The target is a SiaC family regulatory phosphoprotein domain-containing protein from Bacteroidota, and the sequence used here may be a single domain of it.

Target sequence: MSMKSLIIDSTANSPKILFDPDTSSFEISGESRPENASVFYKPVMDWIKELETFFTEQDMPVNSPFIFKFRFEYFNSTSAKFILDFCKKLGRLHSLGHPIVVHWHYEEDDEDMLEVGQEMSRMSKFPFELVREAVG

The site centres on a helix running from E111 to M123, which mixes acidic side chains with nonpolar ones. Beside it lie an acidic loop, E108 to D110, and a loop bearing the aromatic pair Y74 and F75.

The binder is an antibody Fv, numbered sequentially along each chain rather than by an antibody scheme. All structures, and all verdicts on whether an edit strengthens, weakens or maintains binding, are computed rather than measured.

Starting design: VH: QVQLVQSGAEVKKPGASVKVSCKASGYISSDPPMHWVRQAPGQGLEWMGRIGRDPSRDKYAPRLQDRVTMTRDTSTSTVYMELSSLRSEDTAVYYCARFGPYFFGGTDYWGQGTTVTVSS VL: DVVMTQSPLSLPVTLGQPASISCKSSQSLLNKKNVQLLNWFQQRPGQSPRRLIYEASNRASGVPDRFSGSGSGTDFTLKISRVEAEDVGVYYCMQSVQFPYTFGQGTRLEIK

In silico complex, binder last:
Amino acid sequence: MSMKSLIIDSTANSPKILFDPDTSSFEISGESRPENASVFYKPVMDWIKELETFFTEQDMPVNSPFIFKFRFEYFNSTSAKFILDFCKKLGRLHSLGHPIVVHWHYEEDDEDMLEVGQEMSRMSKFPFELVREAVG
Amino acid sequence: QVQLVQSGAEVKKPGASVKVSCKASGYISSDPPMHWVRQAPGQGLEWMGRIGRDPSRDKYAPRLQDRVTMTRDTSTSTVYMELSSLRSEDTAVYYCARFGPYFFGGTDYWGQGTTVTVSS
Amino acid sequence: DVVMTQSPLSLPVTLGQPASISCKSSQSLLNKKNVQLLNWFQQRPGQSPRRLIYEASNRASGVPDRFSGSGSGTDFTLKISRVEAEDVGVYYCMQSVQFPYTFGQGTRLEIK
């Protein structure tokens, strides 16, 4: 049984969401300072809950990893709460043996985004791959 | 849960060097950046520099860059600040500090401070 | 270097009354992501500093809501709505927009 896709276009204040199981693409990118973070992130949080149910019902080894790519330019503290909760759910799935991988992208001159990725990994209790992006 | 513990007080003569240690506990990631800030008696705070995750991310205050060296020992989660060619105006309390990511409530962590006295 | 200028340098306040501290920078503290990189620190007597405010107006975790920060560009203010005895100490602003990080001179808050 396949998961439903979640596709949300970016705006100046909210990230692009591309969770498409058919193409094995799981990506969040852009800037996150939405007017109402709980409203924006609700479909994102609903989607990860469905993913948890999907893995529970399958209870079978999956050969291909689910690679979640985080390409934020910036996010504020209210967004961080939801992003952390999302990453914690990924961490729980990983701890249960599901093939969850996180790629946390940061620009090479963005010390804050690098540190945030390290803290998100620590608080979610599983390792992230920290991917440096060259500027230019 | 993050705690920074510094080495004890030092008394030095002009021209000597001092090396202050700062041991972190509660971290699980690779060596987060660490800042050093000093405070002369009755004076304000002066930022001295930052040791980064790797040497290419190190920064030193220009006034001190000829005399300050910051290093880390990853096996003990300890950073060091060494100040050479000490002068009486280097008498101060030296703090290590971690300015955490602003996304998580802006919490910072400071060591207890190390008093360095430079006198003849 | 960015010069940070605080006023007043000495601030005697009656318990329960408001206090206000000004911090001015020699250049804008707005970074490329439209964030005001101005911090406020408190140093109680005999203690290490702690951050009260980050990004000009956000209270750090665990900081009482009687503390508030405001301002933009080059002019910033820390306010304490009702001063309590535990608020005695020295308050510093600090810019983190560029190296070297620089502090204001400090404002000593005392109870009259």
């Amino acid at each position: 049984m396949s998961m439903k896709s979640l596709i949300i276009d970016s705006t100046a204040n909210s990230p692009k969401i591309l969770f498409d199981p058919d193409t094995s693409s799981f990506e969040i990118s852009g800037e996150s300072r939405p007017e109402n973070a709980s409203v924006f992130y609700k479909p994102v949080m609903d989607w990860i809950k469905e993913l948890e149910t999907f893995f529970t019902e399958q209870d079978m080894p999956v050969n291909s990893p689910f690679i979640f790519k985080f390409r934020f330019e910036y996010f504020n503290s209210t967004s961080a709460k939801f992003i952390l909760d999302f990453c914690k759910k990924l961490g729980r799935l990983h701890s249960l043996g599901h093939p969850i991988v996180v790629h946390w992208h940061y620009e090479e001159d963005d010390e804050d985004m690098l540190e945030v990725g390290q803290e998100m990994s620590r608080m979610s209790k599983f390792p992230f791959e920290l991917v440096r992006e060259a500027v230019g | 849960q993050v705690q920074l513990v510094q080495s004890g007080a030092e008394v030095k003569k002009p021209g000597a060097s001092v090396k202050v240690s700062c041991k972190a506990s509660g971290y699980i990631s690779s060596d987060p950046p660490m800042h050093w800030v000093r405070q002369a008696p009755g004076q304000g705070l002066e930022w001295m520099g930052r040791i980064g995750r790797d040497p290419s991310r190190d920064k030193y205050a220009p006034r001190l860059q000829d005399r300050v060296t910051m290093t880390r020992d990853t096996s003990t989660s300890t950073v060091y600040m060494e100040l050479s060619s000490l002068r009486s105006e280097d008498t101060a309390v030296y703090y290590c500090a971690r300015f955490g990511p602003y996304f998580f409530g802006g919490t910072d962590y400071w060591g207890q401070g190390t008093t360095v006295t430079v006198s003849s | 270097d960015v010069v940070m200028t605080q006023s007043p340098l000495s601030l005697p306040v009656t318990l329960g009354q408001p206090a206000s501290i000004s911090c001015k920078s020699s250049q804008s503290l707005l970074n490329k992501k439209n964030v005001q990189l101005l911090n406020w620190f408190q140093q109680r007597p005999g203690q290490s500093p702690r951050r009260l405010i980050y990004e000009a107006s956000n209270r750090a975790s665990g900081v009482p809501d009687r503390f508030s920060g405001s301002g933009s560009g080059t002019d910033f203010t820390l306010k304490i709505s009702r001063v309590e005895a535990e608020d005695v100490g020295v308050y510093y602003c600090m810019q983190s927009v560029q190296f070297p990080y620089t502090f204001g001179q400090g404002t000593r808050l005392e109870i009259k």

At the start, heavy-chain P101, Y102, F103 and F104 of CDR-H3 lie across the target's helix and aromatic pair. Heavy-chain R57 and R98 form salt bridges with glutamates of the helix, while CDR-L1 meets the neighbouring loops. This design is the first lead, and each variant is built on the current lead and compared with it.

Heavy-chain R53->Q + F103->Q is predicted to bind more tightly than the start. In CDR-H2, the arginine rests against target Q118, whereas the glutamine hydrogen-bonds to it and lies against target L114. At heavy-chain 103, the phenylalanine contacts target F75 and V116, and the glutamine keeps the F75 contact. Either edit could be responsible, and both are carried forward as the current lead.

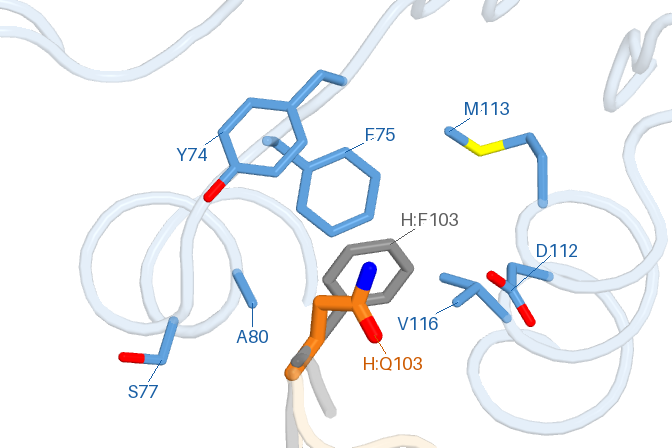
Heavy-chain F103->Q near target Y74, F75 and V116, with the old side chain gray, the new one orange and target residues blue. In every panel, a dashed line is a polar contact in that particular model; the discussion ignores those that don't recur across predictions.

Heavy-chain I28->Y + F104->D brings a large predicted loss. In the lead, heavy-chain I28 sits against target K125, F126 and P127, and heavy-chain F104 nestles among target A80, V116, E119, M120 and M123. The variant cannot be placed reliably on the target. A carboxylate in a mostly nonpolar patch, next to a glutamate, is a plausible cause, though the tyrosine may contribute.

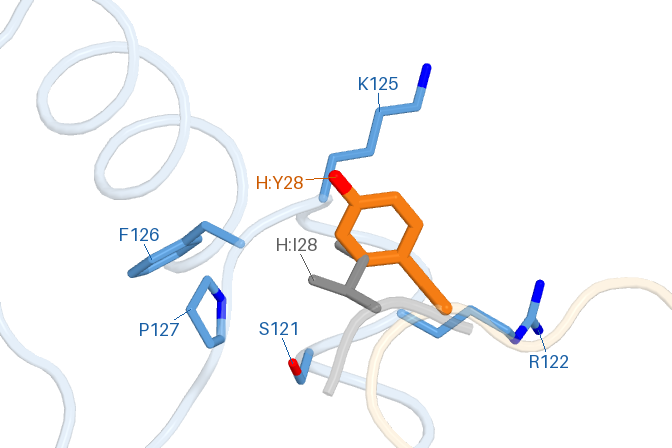
Heavy-chain I28->Y beside target K125, F126 and P127.

With heavy-chain S30->T, predicted binding is essentially unchanged. The CDR-H1 serine hydrogen-bonds to target Q118, which the threonine only grazes, so that bond seems to be worth little. The lead keeps its serine.

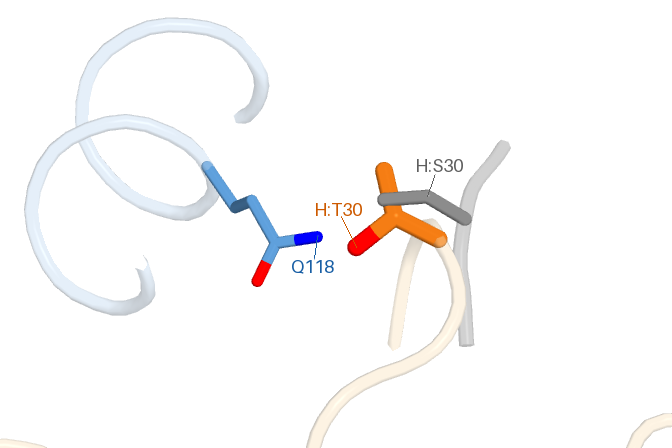
Heavy-chain S30->T next to target Q118, with the old binder superimposed on the new pose.

Heavy-chain Q53->H ranks about level with the current lead. Histidine preserves the contact with target L114 and the hydrogen bond to target Q118, and it also leans on the latter. Elsewhere, heavy-chain Q103 gains a hydrogen bond to the backbone of target F75, and light-chain K33 a backbone hydrogen bond to target R33. These additions yield no clear advantage, and the edit is not kept.

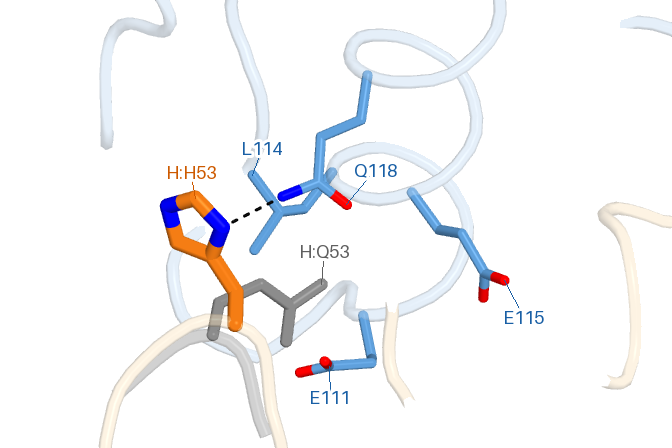
Heavy-chain Q53->H among target E111, L114, E115 and Q118.

Heavy-chain I28->L + Q103->M gives neither a predicted gain nor a loss. The leucine gives up the isoleucine's contacts with target K125, F126 and P127 and finds no stable replacement. The methionine retains target F75 and also reaches V116. The two effects may cancel or may both be small, and the lead stays as it is.

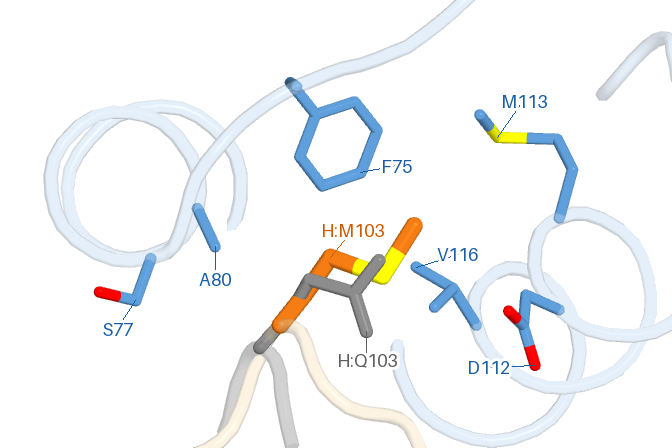
Heavy-chain Q103->M near target F75, A80 and V116.

Heavy-chain Q53->S also leaves predicted binding about the same. The short serine only brushes target E111, L114 and Q118, losing the glutamine's packing and hydrogen bond, while heavy-chain Q103 picks up a hydrogen bond to the backbone of target F75. The contacts of heavy-chain Q53 thus appear dispensable or easily offset, but it remains in the lead.

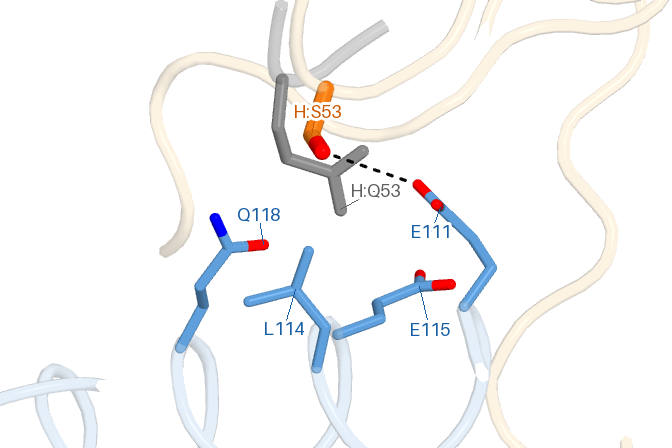
Heavy-chain Q53->S facing target E111, L114 and Q118.

Heavy-chain P101->R is predicted to diminish binding. The proline fits against target E115, V116 and E119. The arginine instead lies along target D112 and E115, forming salt bridges with both and a hydrogen bond to the D112 backbone, but heavy-chain R98 loses its own bridge to E115. The new charge may be competing for a partner already taken, while sacrificing the proline's compact fit.

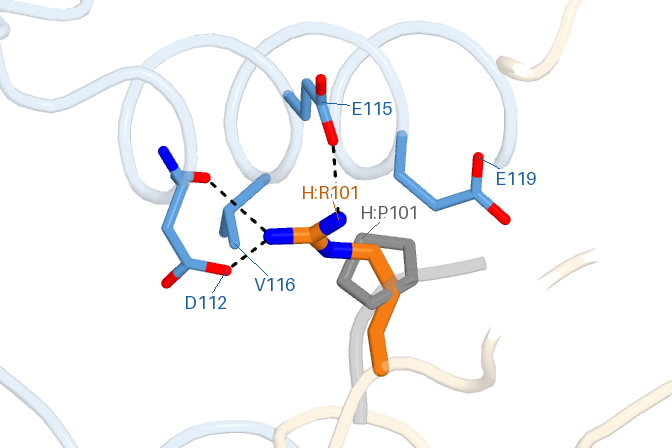
Heavy-chain P101->R with target D112, E115, V116 and E119.

Heavy-chain F104->I ranks worse than the current lead. Isoleucine still meets target E119, M120 and M123, but it misses A80 and V116, which the phenylalanine reaches. Nonpolar character alone is apparently insufficient here, and the length and flat face of the ring probably fill the patch better.

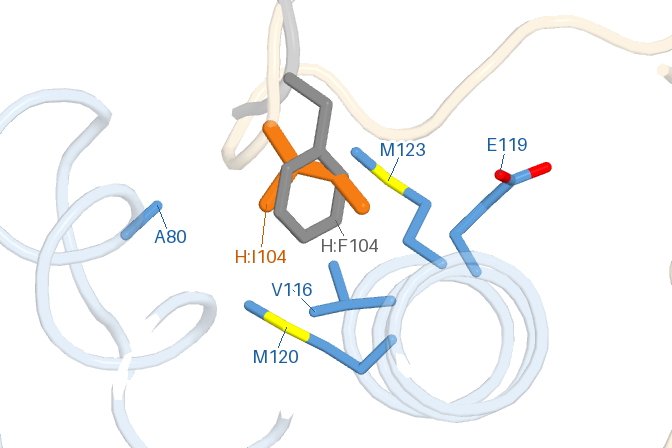
Heavy-chain F104->I amid target A80, V116, E119, M120 and M123.

For heavy-chain G26->F + R57->S, predicted binding holds roughly steady. The glycine skims target R122, and the phenylalanine makes no lasting contact. In CDR-H2, the arginine packs and forms a salt bridge with target E111 and hydrogen-bonds to the backbone of target E108, whereas the serine scarcely reaches E111. Light-chain K33 gains a backbone hydrogen bond to target R33, but the contacts do not clearly explain why so much can be given up. Neither edit is adopted.

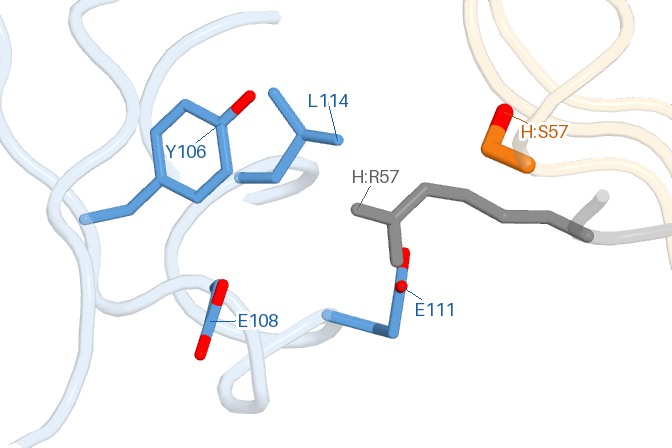
Heavy-chain R57->S near target Y106, E108, E111 and L114.

Heavy-chain P32->K is predicted to boost binding. The CDR-H1 proline has only a glancing contact with target Q118, while the lysine lies against target E115. Backbone hydrogen bonds appear from heavy-chain Q53 to target E111 and from light-chain K33 to target R33. In exchange, heavy-chain P33 leaves target E115, and target E119 loses its salt bridge with heavy-chain R98 and its contact with heavy-chain P101. A long, positive side chain plausibly suits the acidic helix, and removing the proline may let the loop resettle. This variant becomes the current lead.

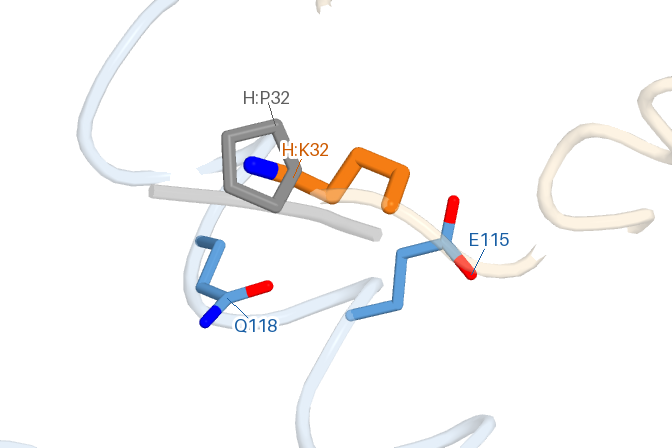
Heavy-chain P32->K beside target E115 and Q118.

Heavy-chain G52->K + Q103->L ranks far worse. In the current lead, heavy-chain G52 just reaches target E111, and heavy-chain Q103 contacts both target F75 and V116. No dependable bound arrangement emerges for the variant. Lysine might crowd CDR-H2, or leucine might fit poorly in CDR-H3, and this pair alone cannot distinguish the two.

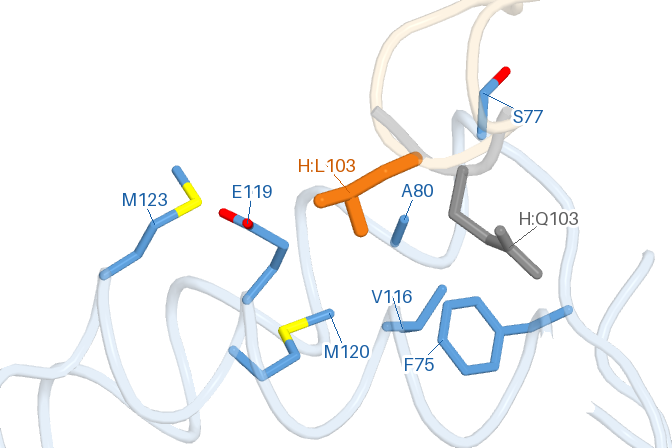
Heavy-chain Q103->L, from the paired variant, with target F75, A80, V116 and M120.

Predicted binding is sharply reduced by heavy-chain R57->Q + F104->A. The lead's arginine contacts target E111 and the E108 backbone, though it also sits near the like charge of target R132. The phenylalanine covers target V116, E119, M120 and M123. The variant's placement is too uncertain to read contacts from. Loss of the ring is the likelier cause, given the earlier results at these positions, but the edits are not separated here.

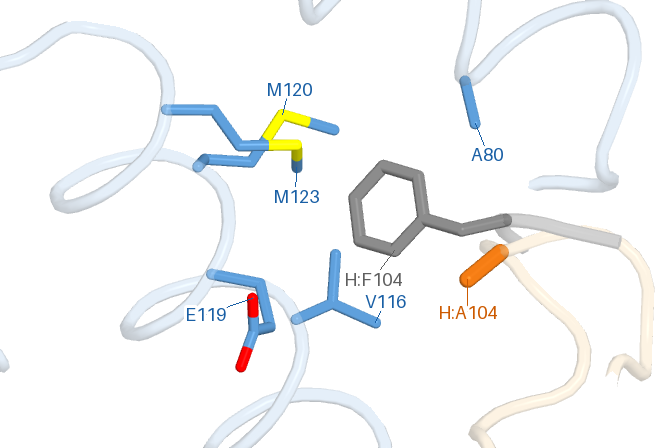
Heavy-chain F104->A among target V116, E119, M120 and M123.

On its own, heavy-chain Q103->L is predicted to bind much more weakly. Leucine keeps target V116 but loses F75, which phenylalanine, glutamine and methionine all contact from this position. That suggests reaching F75 matters more than polarity. This edit could also account for the result of its pairing with heavy-chain G52->K, leaving the lysine's own effect unknown.

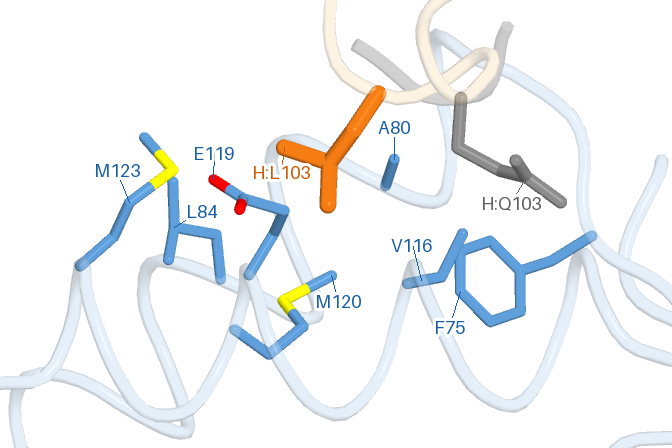
Heavy-chain Q103->L alone, with target F75, L84, V116 and M120.

Heavy-chain Q53->M + Y102->P yields a predicted gain. Methionine keeps the backbone hydrogen bond to target E111 and trades the hydrogen bond to Q118 for broad packing along target E111, L114, E115 and Q118. At heavy-chain 102, the tyrosine's contact with target Y74 gives way to a proline contact with target D112. Heavy-chain K32 now hydrogen-bonds to target Q118 and rests on E119, and heavy-chain R57 regains its salt bridge with target E111. Better coverage of the helix or a stiffer CDR-H3 could explain the result, so neither edit takes sole credit. Both enter the current lead.

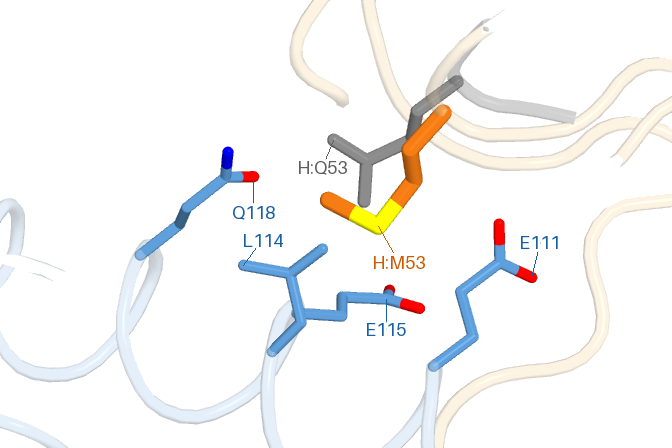
Heavy-chain Q53->M along target E111, L114, E115 and Q118.

Heavy-chain R98->E produces a predicted loss. At the base of CDR-H3, a salt bridge with target E115 is replaced by two neighbouring negative charges. Heavy-chain K32 forms a bridge to E115 instead, but loses its packing there and its hydrogen bond to target Q118, and heavy-chain Y27 parts from target R122. Charge repulsion is the likely cause, and the arginine stays.

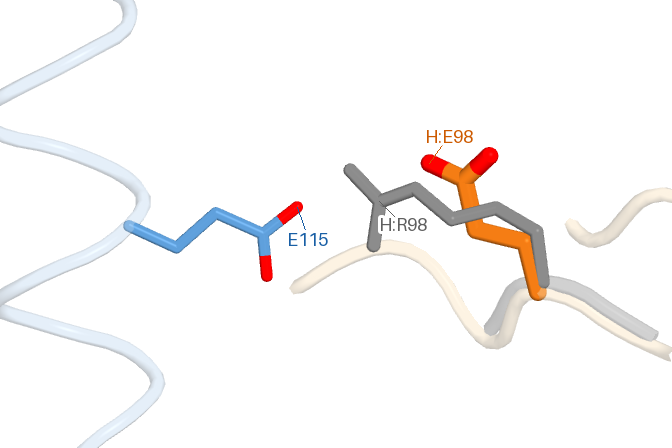
Heavy-chain R98->E opposite target E115.

The best design overall carries heavy-chain P32->K + R53->M + Y102->P + F103->Q relative to the start. It ranks far better than the starting design, and its interface is predicted with confidence.

Final design: VH: QVQLVQSGAEVKKPGASVKVSCKASGYISSDKPMHWVRQAPGQGLEWMGRIGMDPSRDKYAPRLQDRVTMTRDTSTSTVYMELSSLRSEDTAVYYCARFGPPQFGGTDYWGQGTTVTVSS VL: DVVMTQSPLSLPVTLGQPASISCKSSQSLLNKKNVQLLNWFQQRPGQSPRRLIYEASNRASGVPDRFSGSGSGTDFTLKISRVEAEDVGVYYCMQSVQFPYTFGQGTRLEIK

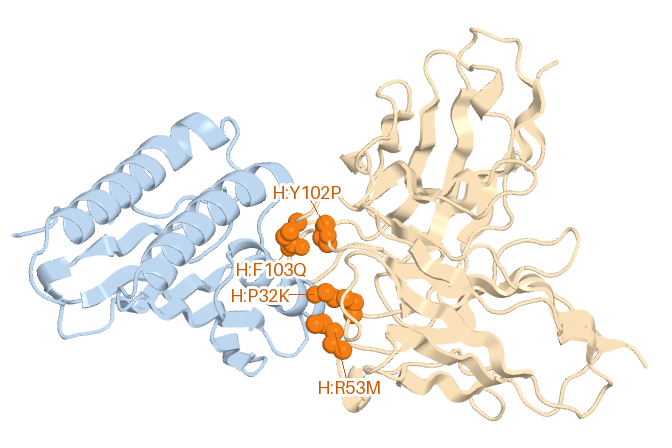
The whole final complex, with the target pale blue, the binder pale orange and the side chains that differ from the start as orange spheres.

Against this target, the predictions favor a binder that covers the nonpolar part of the helix and places positive charges beside its glutamates. In CDR-H3, that means an aromatic ring at heavy-chain 104 over target V116, M120 and M123, a compact proline at heavy-chain 101, and a side chain at heavy-chain 103 that reaches target F75, such as glutamine or methionine. Heavy-chain K32 and R98 supply charge near target E115 and E119, and heavy-chain M53 and P102 are favored as a pair. In the final model, heavy-chain R50 and R57 also pair with target E111, light-chain K32 and K33 meet the acidic stretch from target E107 to D110, and light-chain V35 and E55 contact target Y74. Of these supporting residues only heavy-chain R57 is varied, and it appears replaceable, as does heavy-chain S30.

The predictions disfavor smaller or acidic replacements for the ring at heavy-chain 104, leucine at heavy-chain 103, and a negative charge at heavy-chain 98. They also disfavor arginine at heavy-chain 101: even on an acidic surface, new salt bridges may not repay the packing and charge pairing they displace.